The surface that this binder covered, on a cytochrome c from Alteromonas, was a patchwork of helices and loops. It offered a cluster of hydrophobic side chains, a glycine-bearing stretch of helix, and a long loop rich in serine, methionine and proline.

The target's sequence was: MEIASSPAQPVEVTLAKSLTVNPRDVLTRYGCQGCHQVQGAGGTLGPSLDNVISEKGRAFFLRKVKEPQFNNSSSTMPQMPITDDELEALAEFLSSI

The starting design, a 63-residue minibinder, was: SNRAILEAFVRMSPSQLDDLERILKRMMYIPGSYETAAVLLHLLYRARRIQENGEDPPADDDF

Structure prediction before any mutation:
């Protein structure tokens, strides 16, 4: 979605996106648990996400999901068409478990 | 099984993997297909690394 070529998004649009974002729906929508376990559920192709925020930090997590090769050019993690609001909600959920 | 899929991908030509990657990336925009596409893309990327470098183990530093 190419909103980036427009003026900054209005606050009401950002808030509306936040209100509709459910982090468990984000996990399902982008297939995270195909490769990662979350609270014991999911695949084992990649590491569990339960401690990723505490071990790697929120900023690292946010960038890794958007740019999987930024820290490792050989990463096999696919890039997802996840929005900033969806990713922030996911990060908040993962930091609370 | 994921192992069987990986082995099949390793036997494909690089150009076949390129075509498949293009298809799988488009599936990342189809609701209901995200998990399958993500897993298959991961396996495709592993197959390329095996073809190029002989490396297979899933990287724990994928996070």
């Amino acid at each position: 979605m190419e909103i980036a070529s427009s003026p900054a998004q209005p606050v009401e649009v950002t808030l509306a996106k936040s209100l509709t974002v459910n982090p468990r729906d984000v996990l399902t929508r982008y297939g995270c648990q195909g490769c990662h376990q979350v609270q014991g559920a999911g695949g084992t192709l990649g590491p569990s996400l339960d401690n990723v925020i505490s071990e790697k930090g929120r900023a690292f997590f946010l960038r890794k999901v958007k740019e999987p090769q930024f820290n490792n050019s050989s990463s096999t993690m696919p890039q997802m068409p996840i929005t900033d609001d969806e990713l922030e909600a996911l990060a908040e959920f993962l930091s609370s478990i | 099984s994921n192992r069987a899929i990986l082995e099949a991908f390793v036997r494909m030509s690089p150009s076949q993997l390129d075509d498949l990657e293009r298809i799988l990336k488009r599936m990342m925009y189809i609701p209901g297909s995200y998990e399958t596409a993500a897993v298959l893309l991961h396996l495709l990327y592993r197959a390329r690394r095996i073809q190029e470098n002989g490396e297979d183990p899933p990287a724990d530093d994928d996070f």

Every structure and every effect on binding here was a computer's prediction, and none was measured.

At the outset, the binder's third helix lay across the target from Tyr30 to Ser74, and its second helix rested against the target's Met80 and Pro81. The binder's tail ended in Phe63, nestled among the target's His36, Leu49, Val52, Phe61, Lys64 and Met77. Each round mutated the best binder so far, which I'll call the working design, and was judged against it.

Round one changed Tyr34 to Ala and Glu35 to Ser in the third helix, and as far as predicted binding went, the pair was highly beneficial. Ala34 kept the target's Tyr30 but gave up Arg29, while Ser35 only grazed the target's Gly31 and Gly34, where glutamate had packed. The binder's Val39 gained the target's Leu45, and its His42 lost a hydrogen bond to the target's Thr76 backbone. Smaller side chains may have let the helix settle better, though neither mutation was tested alone. Both were carried forward.

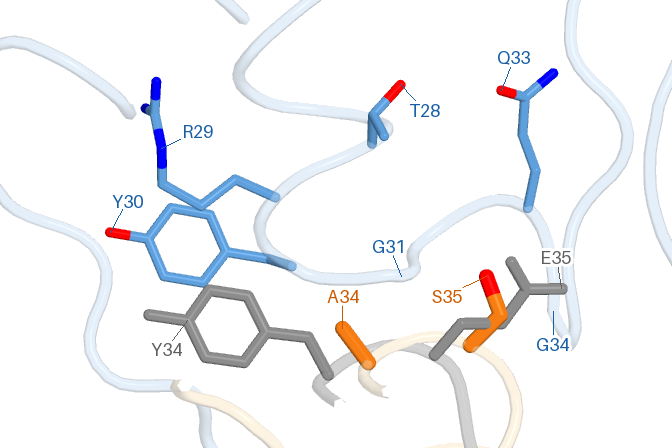
Tyr34 to Ala and Glu35 to Ser, old side chains in gray and new in orange, with target residues including Arg29, Tyr30, Gly31 and Gly34 in blue. Dashes in these pictures mark polar contacts in a single prediction; some don't hold up in repeat predictions, and the text doesn't count them.

Once round two introduced Ala38 to Asp and Phe63 to Tyr, the binder was predicted to become far weaker. The variant could not be placed reliably, leaving only the old contacts as clues. Ala38 had sat near the target's Gly31, Cys35 and Pro78, and Phe63 in the hydrophobic pocket, so both mutations plausibly put polar groups where shedding water was costly.

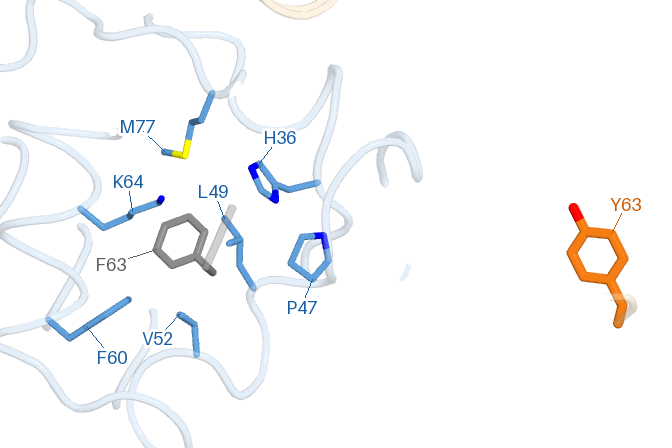
Phe63 to Tyr, overlaid on the earlier design's pose, among the target's His36, Leu49, Val52 and Met77.

Introduced in round three, Val39 to Ala, Tyr45 to Leu and Phe63 to Asn produced a large computed loss, with no trustworthy arrangement of the complex. Val39 had covered the target's Gly34 and Leu45, and Tyr45 its Thr76 and Pro78. All three mutations removed nonpolar surface, probably more than the interface could spare.

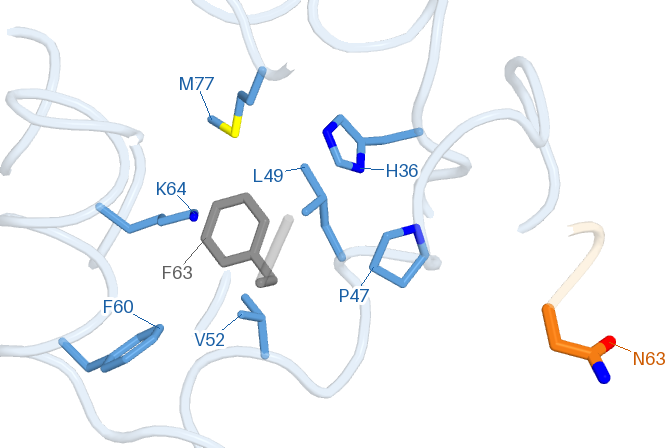
Phe63 to Asn, overlaid on the earlier design's pose, near the target's Leu49, Val52 and Met77.

With Ser35 to Ala, Leu41 to Ile and Phe63 to Tyr present in round four, the modelled hold loosened. Ala35 met the target's Gly31, and Ile41 stayed against its Pro78. Tyr63, however, hydrogen-bonded to the target's Glu55 and left His36, Phe61, Lys64 and Met77 behind. The hydroxyl seemed to draw the ring partly out of the pocket, and a new salt bridge from binder Asp60 to target Lys64 did not rescue the variant.

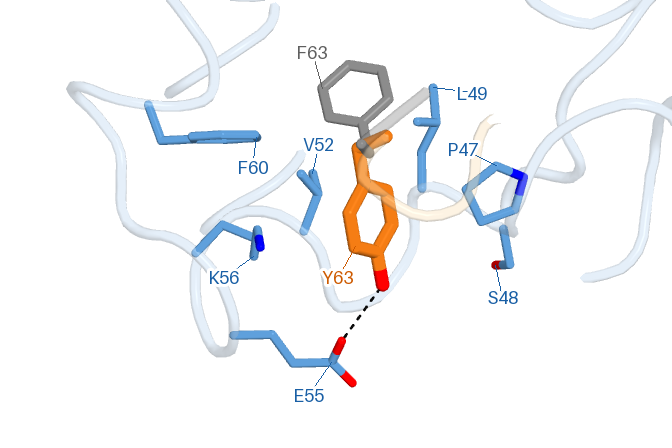
Phe63 to Tyr beside the target's Pro47, Leu49, Val52, Glu55 and Lys56.

Round five brought Tyr29 to His, His42 to Asp and Phe63 to Gly: a much worse binder by prediction, and one that could not be positioned with confidence. Glycine had no side chain to fill the pocket, while aspartate put a charge where His42 had lain against the target's Leu45 and Thr76. Either could have hurt, as could replacing the tyrosine on the target's Pro81.

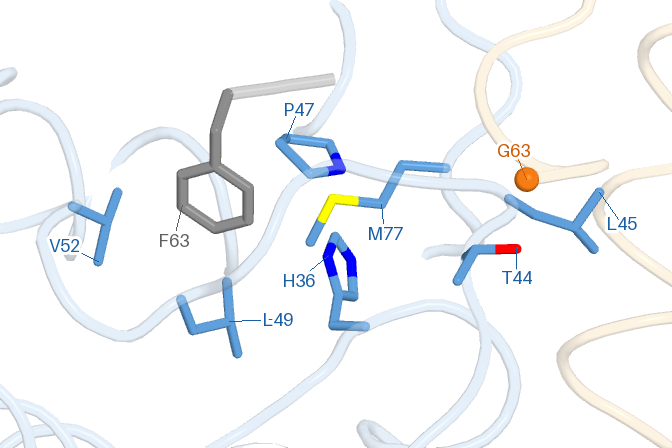
Phe63 to Gly, overlaid on the earlier design's pose, with the target's His36, Leu49, Val52 and Met77.

Round six tried Tyr29 to Val, Val39 to Glu and Arg49 to Phe, a set that was detrimental to predicted binding. Val29 scarcely reached the target's Pro81, and Phe49 stayed on its Ser74 but lacked arginine's hydrogen bond to the Ser73 backbone. Glu39 set a carboxylate against the target's Gly34 and Leu45, a likely mismatch. The binder's Phe63 also lost its backbone hydrogen bond to target Lys56.

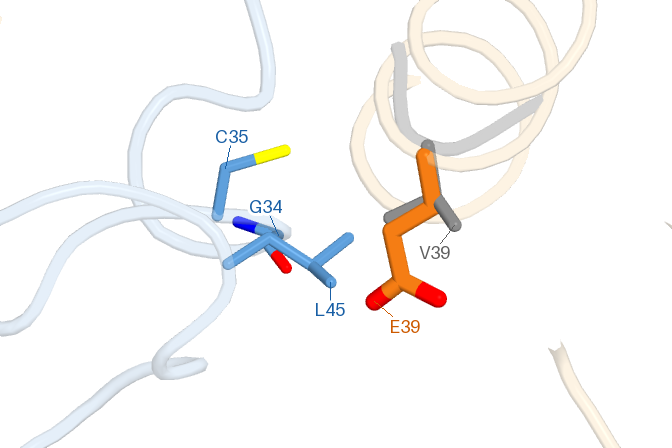
Val39 to Glu with the target's Gly34, Cys35 and Leu45.

After round seven introduced Asn2 to His, Arg49 to Phe and Asp60 to Asn, the design was expected to bind more tightly. His2, in the first helix, packed against the target's Leu45, which asparagine had only brushed. Phe49 again lay on the target's Ser74, and position 60 in the tail had no lasting contact before or after. The binder's Asp62 came away from target Met77. Extra cover for Leu45 was a plausible benefit, but the credit could not be divided. All three mutations joined the working design.

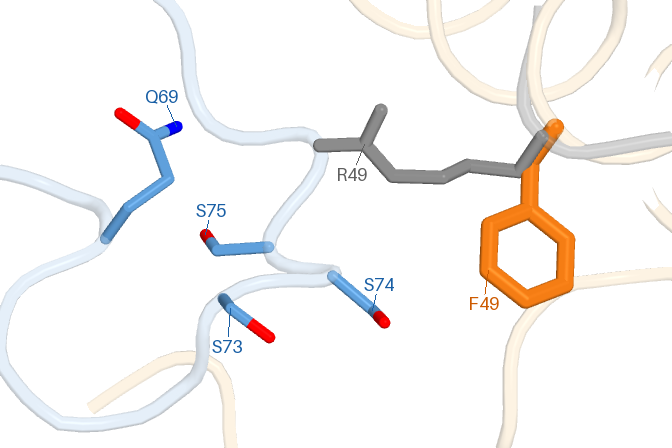
Arg49 to Phe alongside the target's Ser73, Ser74 and Ser75.

Added to this new working design in round eight, Tyr29 to Gln, Ala38 to Gln and Arg46 to Leu produced essentially no net change in computed binding. Gln38 hydrogen-bonded to the backbone of the target's Tyr30 and packed against its Gly31 and Pro78. Meanwhile, Gln29 and Leu46 largely let go of the target's Pro81 and Thr76, respectively. Gains and losses may have cancelled, and nothing was kept.

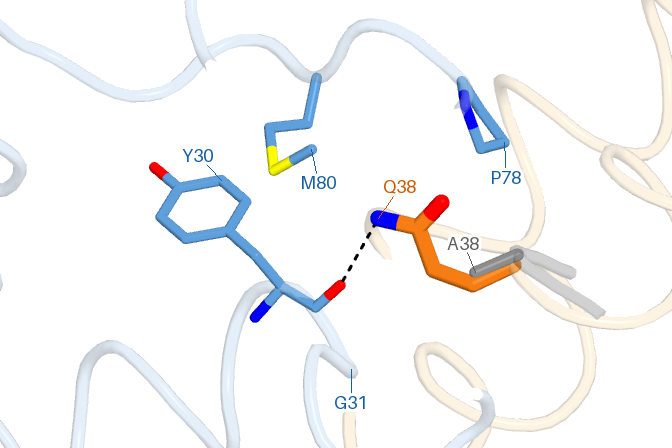
Ala38 to Gln among the target's Tyr30, Gly31, Pro78 and Met80.

With His42 to Val and Asp62 to Glu in place for round nine, the predicted grip slackened. Val42 still touched the target's Leu45 and Thr76, but its side chain could not hydrogen-bond to the threonine. In the tail, Glu62 traded faint contacts with the target's Lys64, Asn72 and Ser75 for a faint one with Pro47. The missing bond offered one explanation, though the tail could also have contributed.

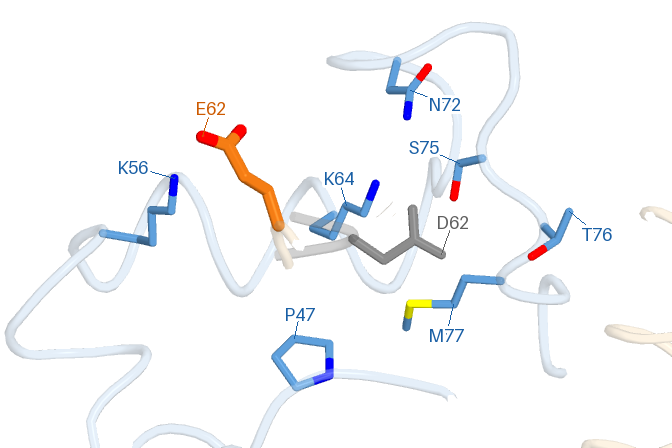
Asp62 to Glu near the target's Pro47, Lys64, Asn72 and Ser75.

Round ten combined Ala38 to Leu, Leu41 to Tyr and Tyr45 to Ile: a far poorer binder in the calculation, with no dependable placement. The original residues had all bordered the target's Pro78. Enlarging two and swapping an aromatic ring for a branched side chain may have spoiled the fit around that rigid proline.

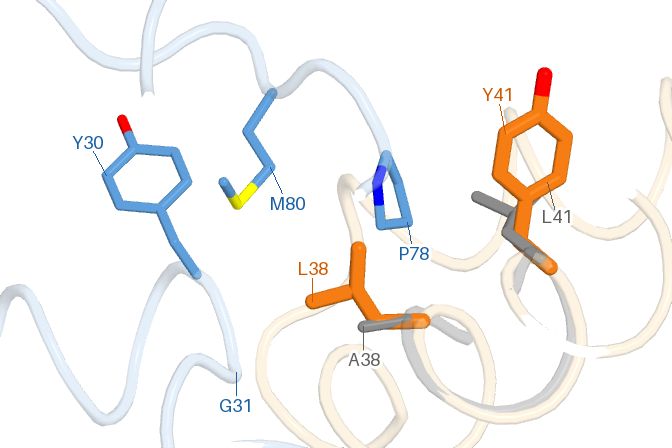
Ala38 to Leu and Leu41 to Tyr with the target's Tyr30, Gly31, Pro78 and Met80.

In round eleven, Val39 to Ser, Pro57 to Gln and Phe63 to Leu were strongly detrimental to modelled binding. Ser39 lost the target's Leu45. Leu63 retained much of the pocket but missed the target's Phe61 and the backbone hydrogen bond to its Lys56. Although Gln57 gained a hydrogen bond to the target's Ser74 backbone, this apparently could not offset thinner hydrophobic packing.

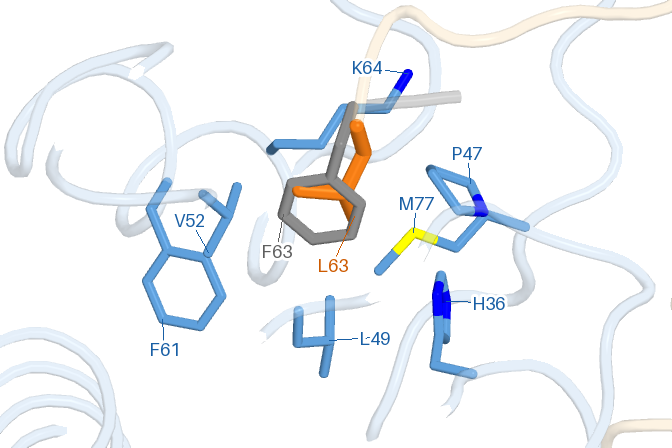
Phe63 to Leu amid the target's His36, Leu49, Val52, Phe61 and Met77.

Once Tyr29 to Phe, Phe49 to Pro and Asp62 to Glu entered in round twelve, the binder became weaker by prediction. Phe29 preserved the packing on the target's Pro81, and Glu62 merely skimmed its Pro47 and Lys64. Pro49 lost the target's Ser74 and, lacking a backbone amide hydrogen, may also have disturbed the third helix.

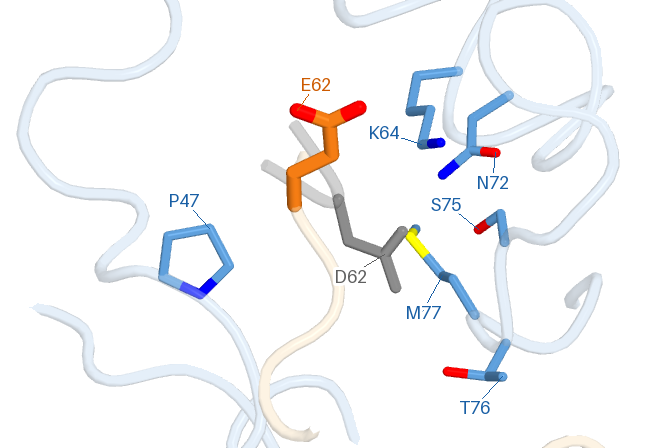
Asp62 to Glu beside the target's Pro47, Lys64, Asn72 and Ser75.

Put into the working design in round thirteen, His42 to Val, Pro57 to Gln and Asp62 to Ser produced a loss in expected binding. Val42 again lacked the hydrogen bond to target Thr76, Gln57 again bonded to the target's Ser74 backbone, and Ser62 hardly touched the target. The binder's Met28, Arg46 and Phe49 also lost their packing, although Phe63 gained contacts. Both valine variants had now fared worse, implicating histidine's polar contact, but both had also altered Asp62.

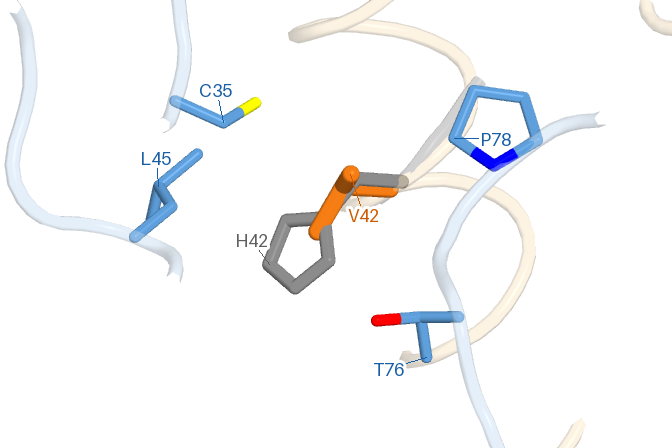
His42 to Val with the target's Cys35, Leu45, Thr76 and Pro78.

When round fourteen supplied Phe49 to Asp and Pro58 to Arg, the computed hold loosened. Asp49 only brushed the target's Ser74, where the aromatic ring had packed, and Arg58 lost proline's light touch on the same serine. Less cover for that loop, or a floppier tail without the proline, could have been responsible.

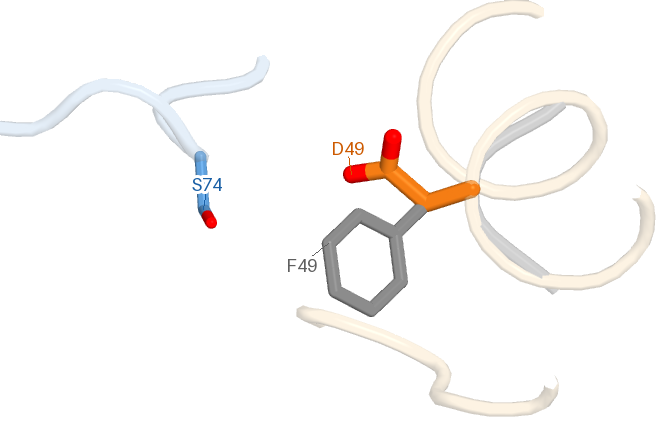
Phe49 to Asp next to the target's Ser74.

Round fifteen paired Leu41 to Glu with Arg46 to Leu: no appreciable change in predicted binding. Glu41 still rested on the target's Pro78, perhaps through its methylene groups with the charge left in water. Leu46 again fell mostly short of the target's Thr76, suggesting that arginine's contact there was dispensable. The working design stayed as it was.

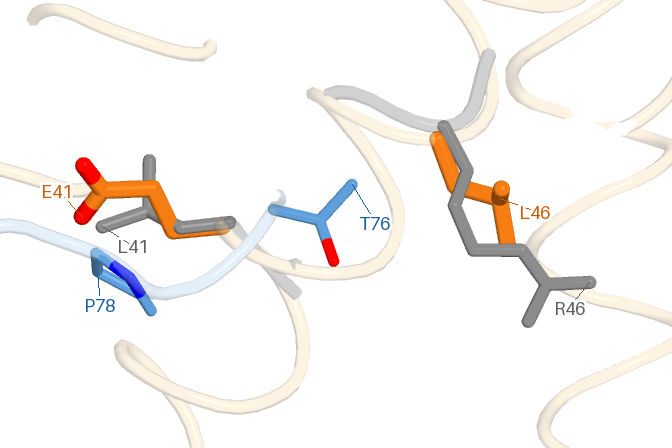
Leu41 to Glu and Arg46 to Leu with the target's Thr76 and Pro78.

Round sixteen made Ala34 to Phe and Asn60 to Val, and for computed binding the pair was severely detrimental. Phe34 reached the target's Arg29 as well as Tyr30, just as the starting tyrosine had, while Val60 picked up a glancing contact with the target's Asn72. These added contacts did not explain the loss. Taken with round one, the result suggested that a bulky ring at position 34 fitted poorly.

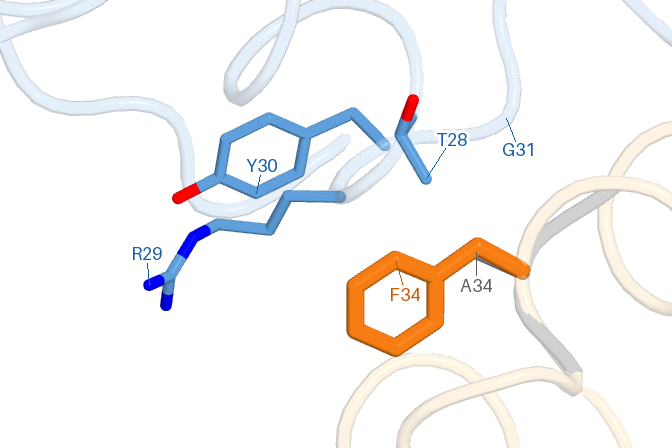
Ala34 to Phe beside the target's Thr28, Arg29, Tyr30 and Gly31.

After Leu41 to Met, His42 to Phe and Asp61 to Trp went in for round seventeen, the binder was modelled as far weaker. Met41 kept the target's Pro78, and Trp61 found new packing on its Gly46, Pro47 and Thr76. Phe42 covered the target's Leu45 and Thr76 without the hydrogen bond, and the binder's Arg46 came off that threonine. Losing the bond fitted the earlier pattern, though the large tryptophan may also have crowded the site.

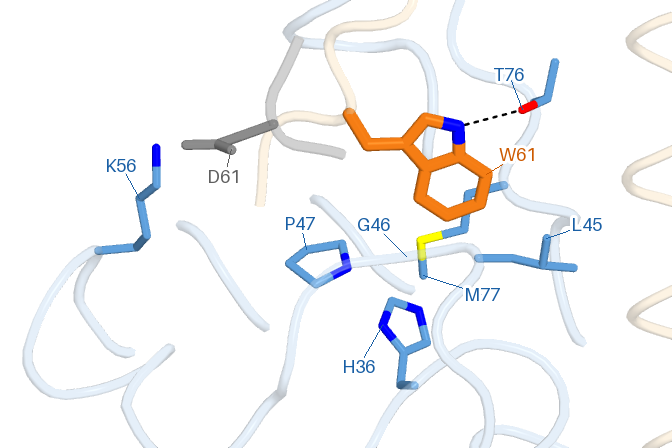
Asp61 to Trp near the target's Gly46, Pro47 and Thr76.

The best design overall was therefore the one from round seven, predicted to bind far better than the start and with a confidently modelled interface. It carried Asn2 to His, Tyr34 to Ala, Glu35 to Ser, Arg49 to Phe and Asp60 to Asn.

Its sequence was: SHRAILEAFVRMSPSQLDDLERILKRMMYIPGSASTAAVLLHLLYRARFIQENGEDPPANDDF

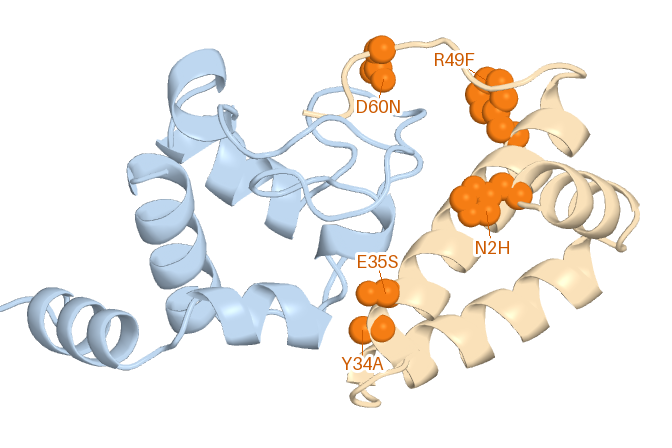
The whole final complex, with the target in pale blue, the binder in pale orange and the side chains that differ from the start as orange spheres.

So what did this target want from a binder? Because mutations always came in groups, each preference was an inference. The predictions favored phenylalanine at binder position 63, filling the pocket around the target's Leu49, Val52, Phe61 and Met77, and histidine at 42, combining packing with a hydrogen bond to the target's Thr76. They favored valine at 39 and histidine at 2 against the target's Leu45, aromatic rings at 45 and 49 along its long loop, and small residues at 34 and 35. Binder positions 41 and 46 were more forgiving, and glutamine was tolerated at 29 and 38 in combination.

The things to avoid, by these predictions, were a bulky ring at 34, a smaller or polar residue at 39, the loss of histidine at 42, and any of the replacements tried for Phe63, even ones as conservative as tyrosine or leucine.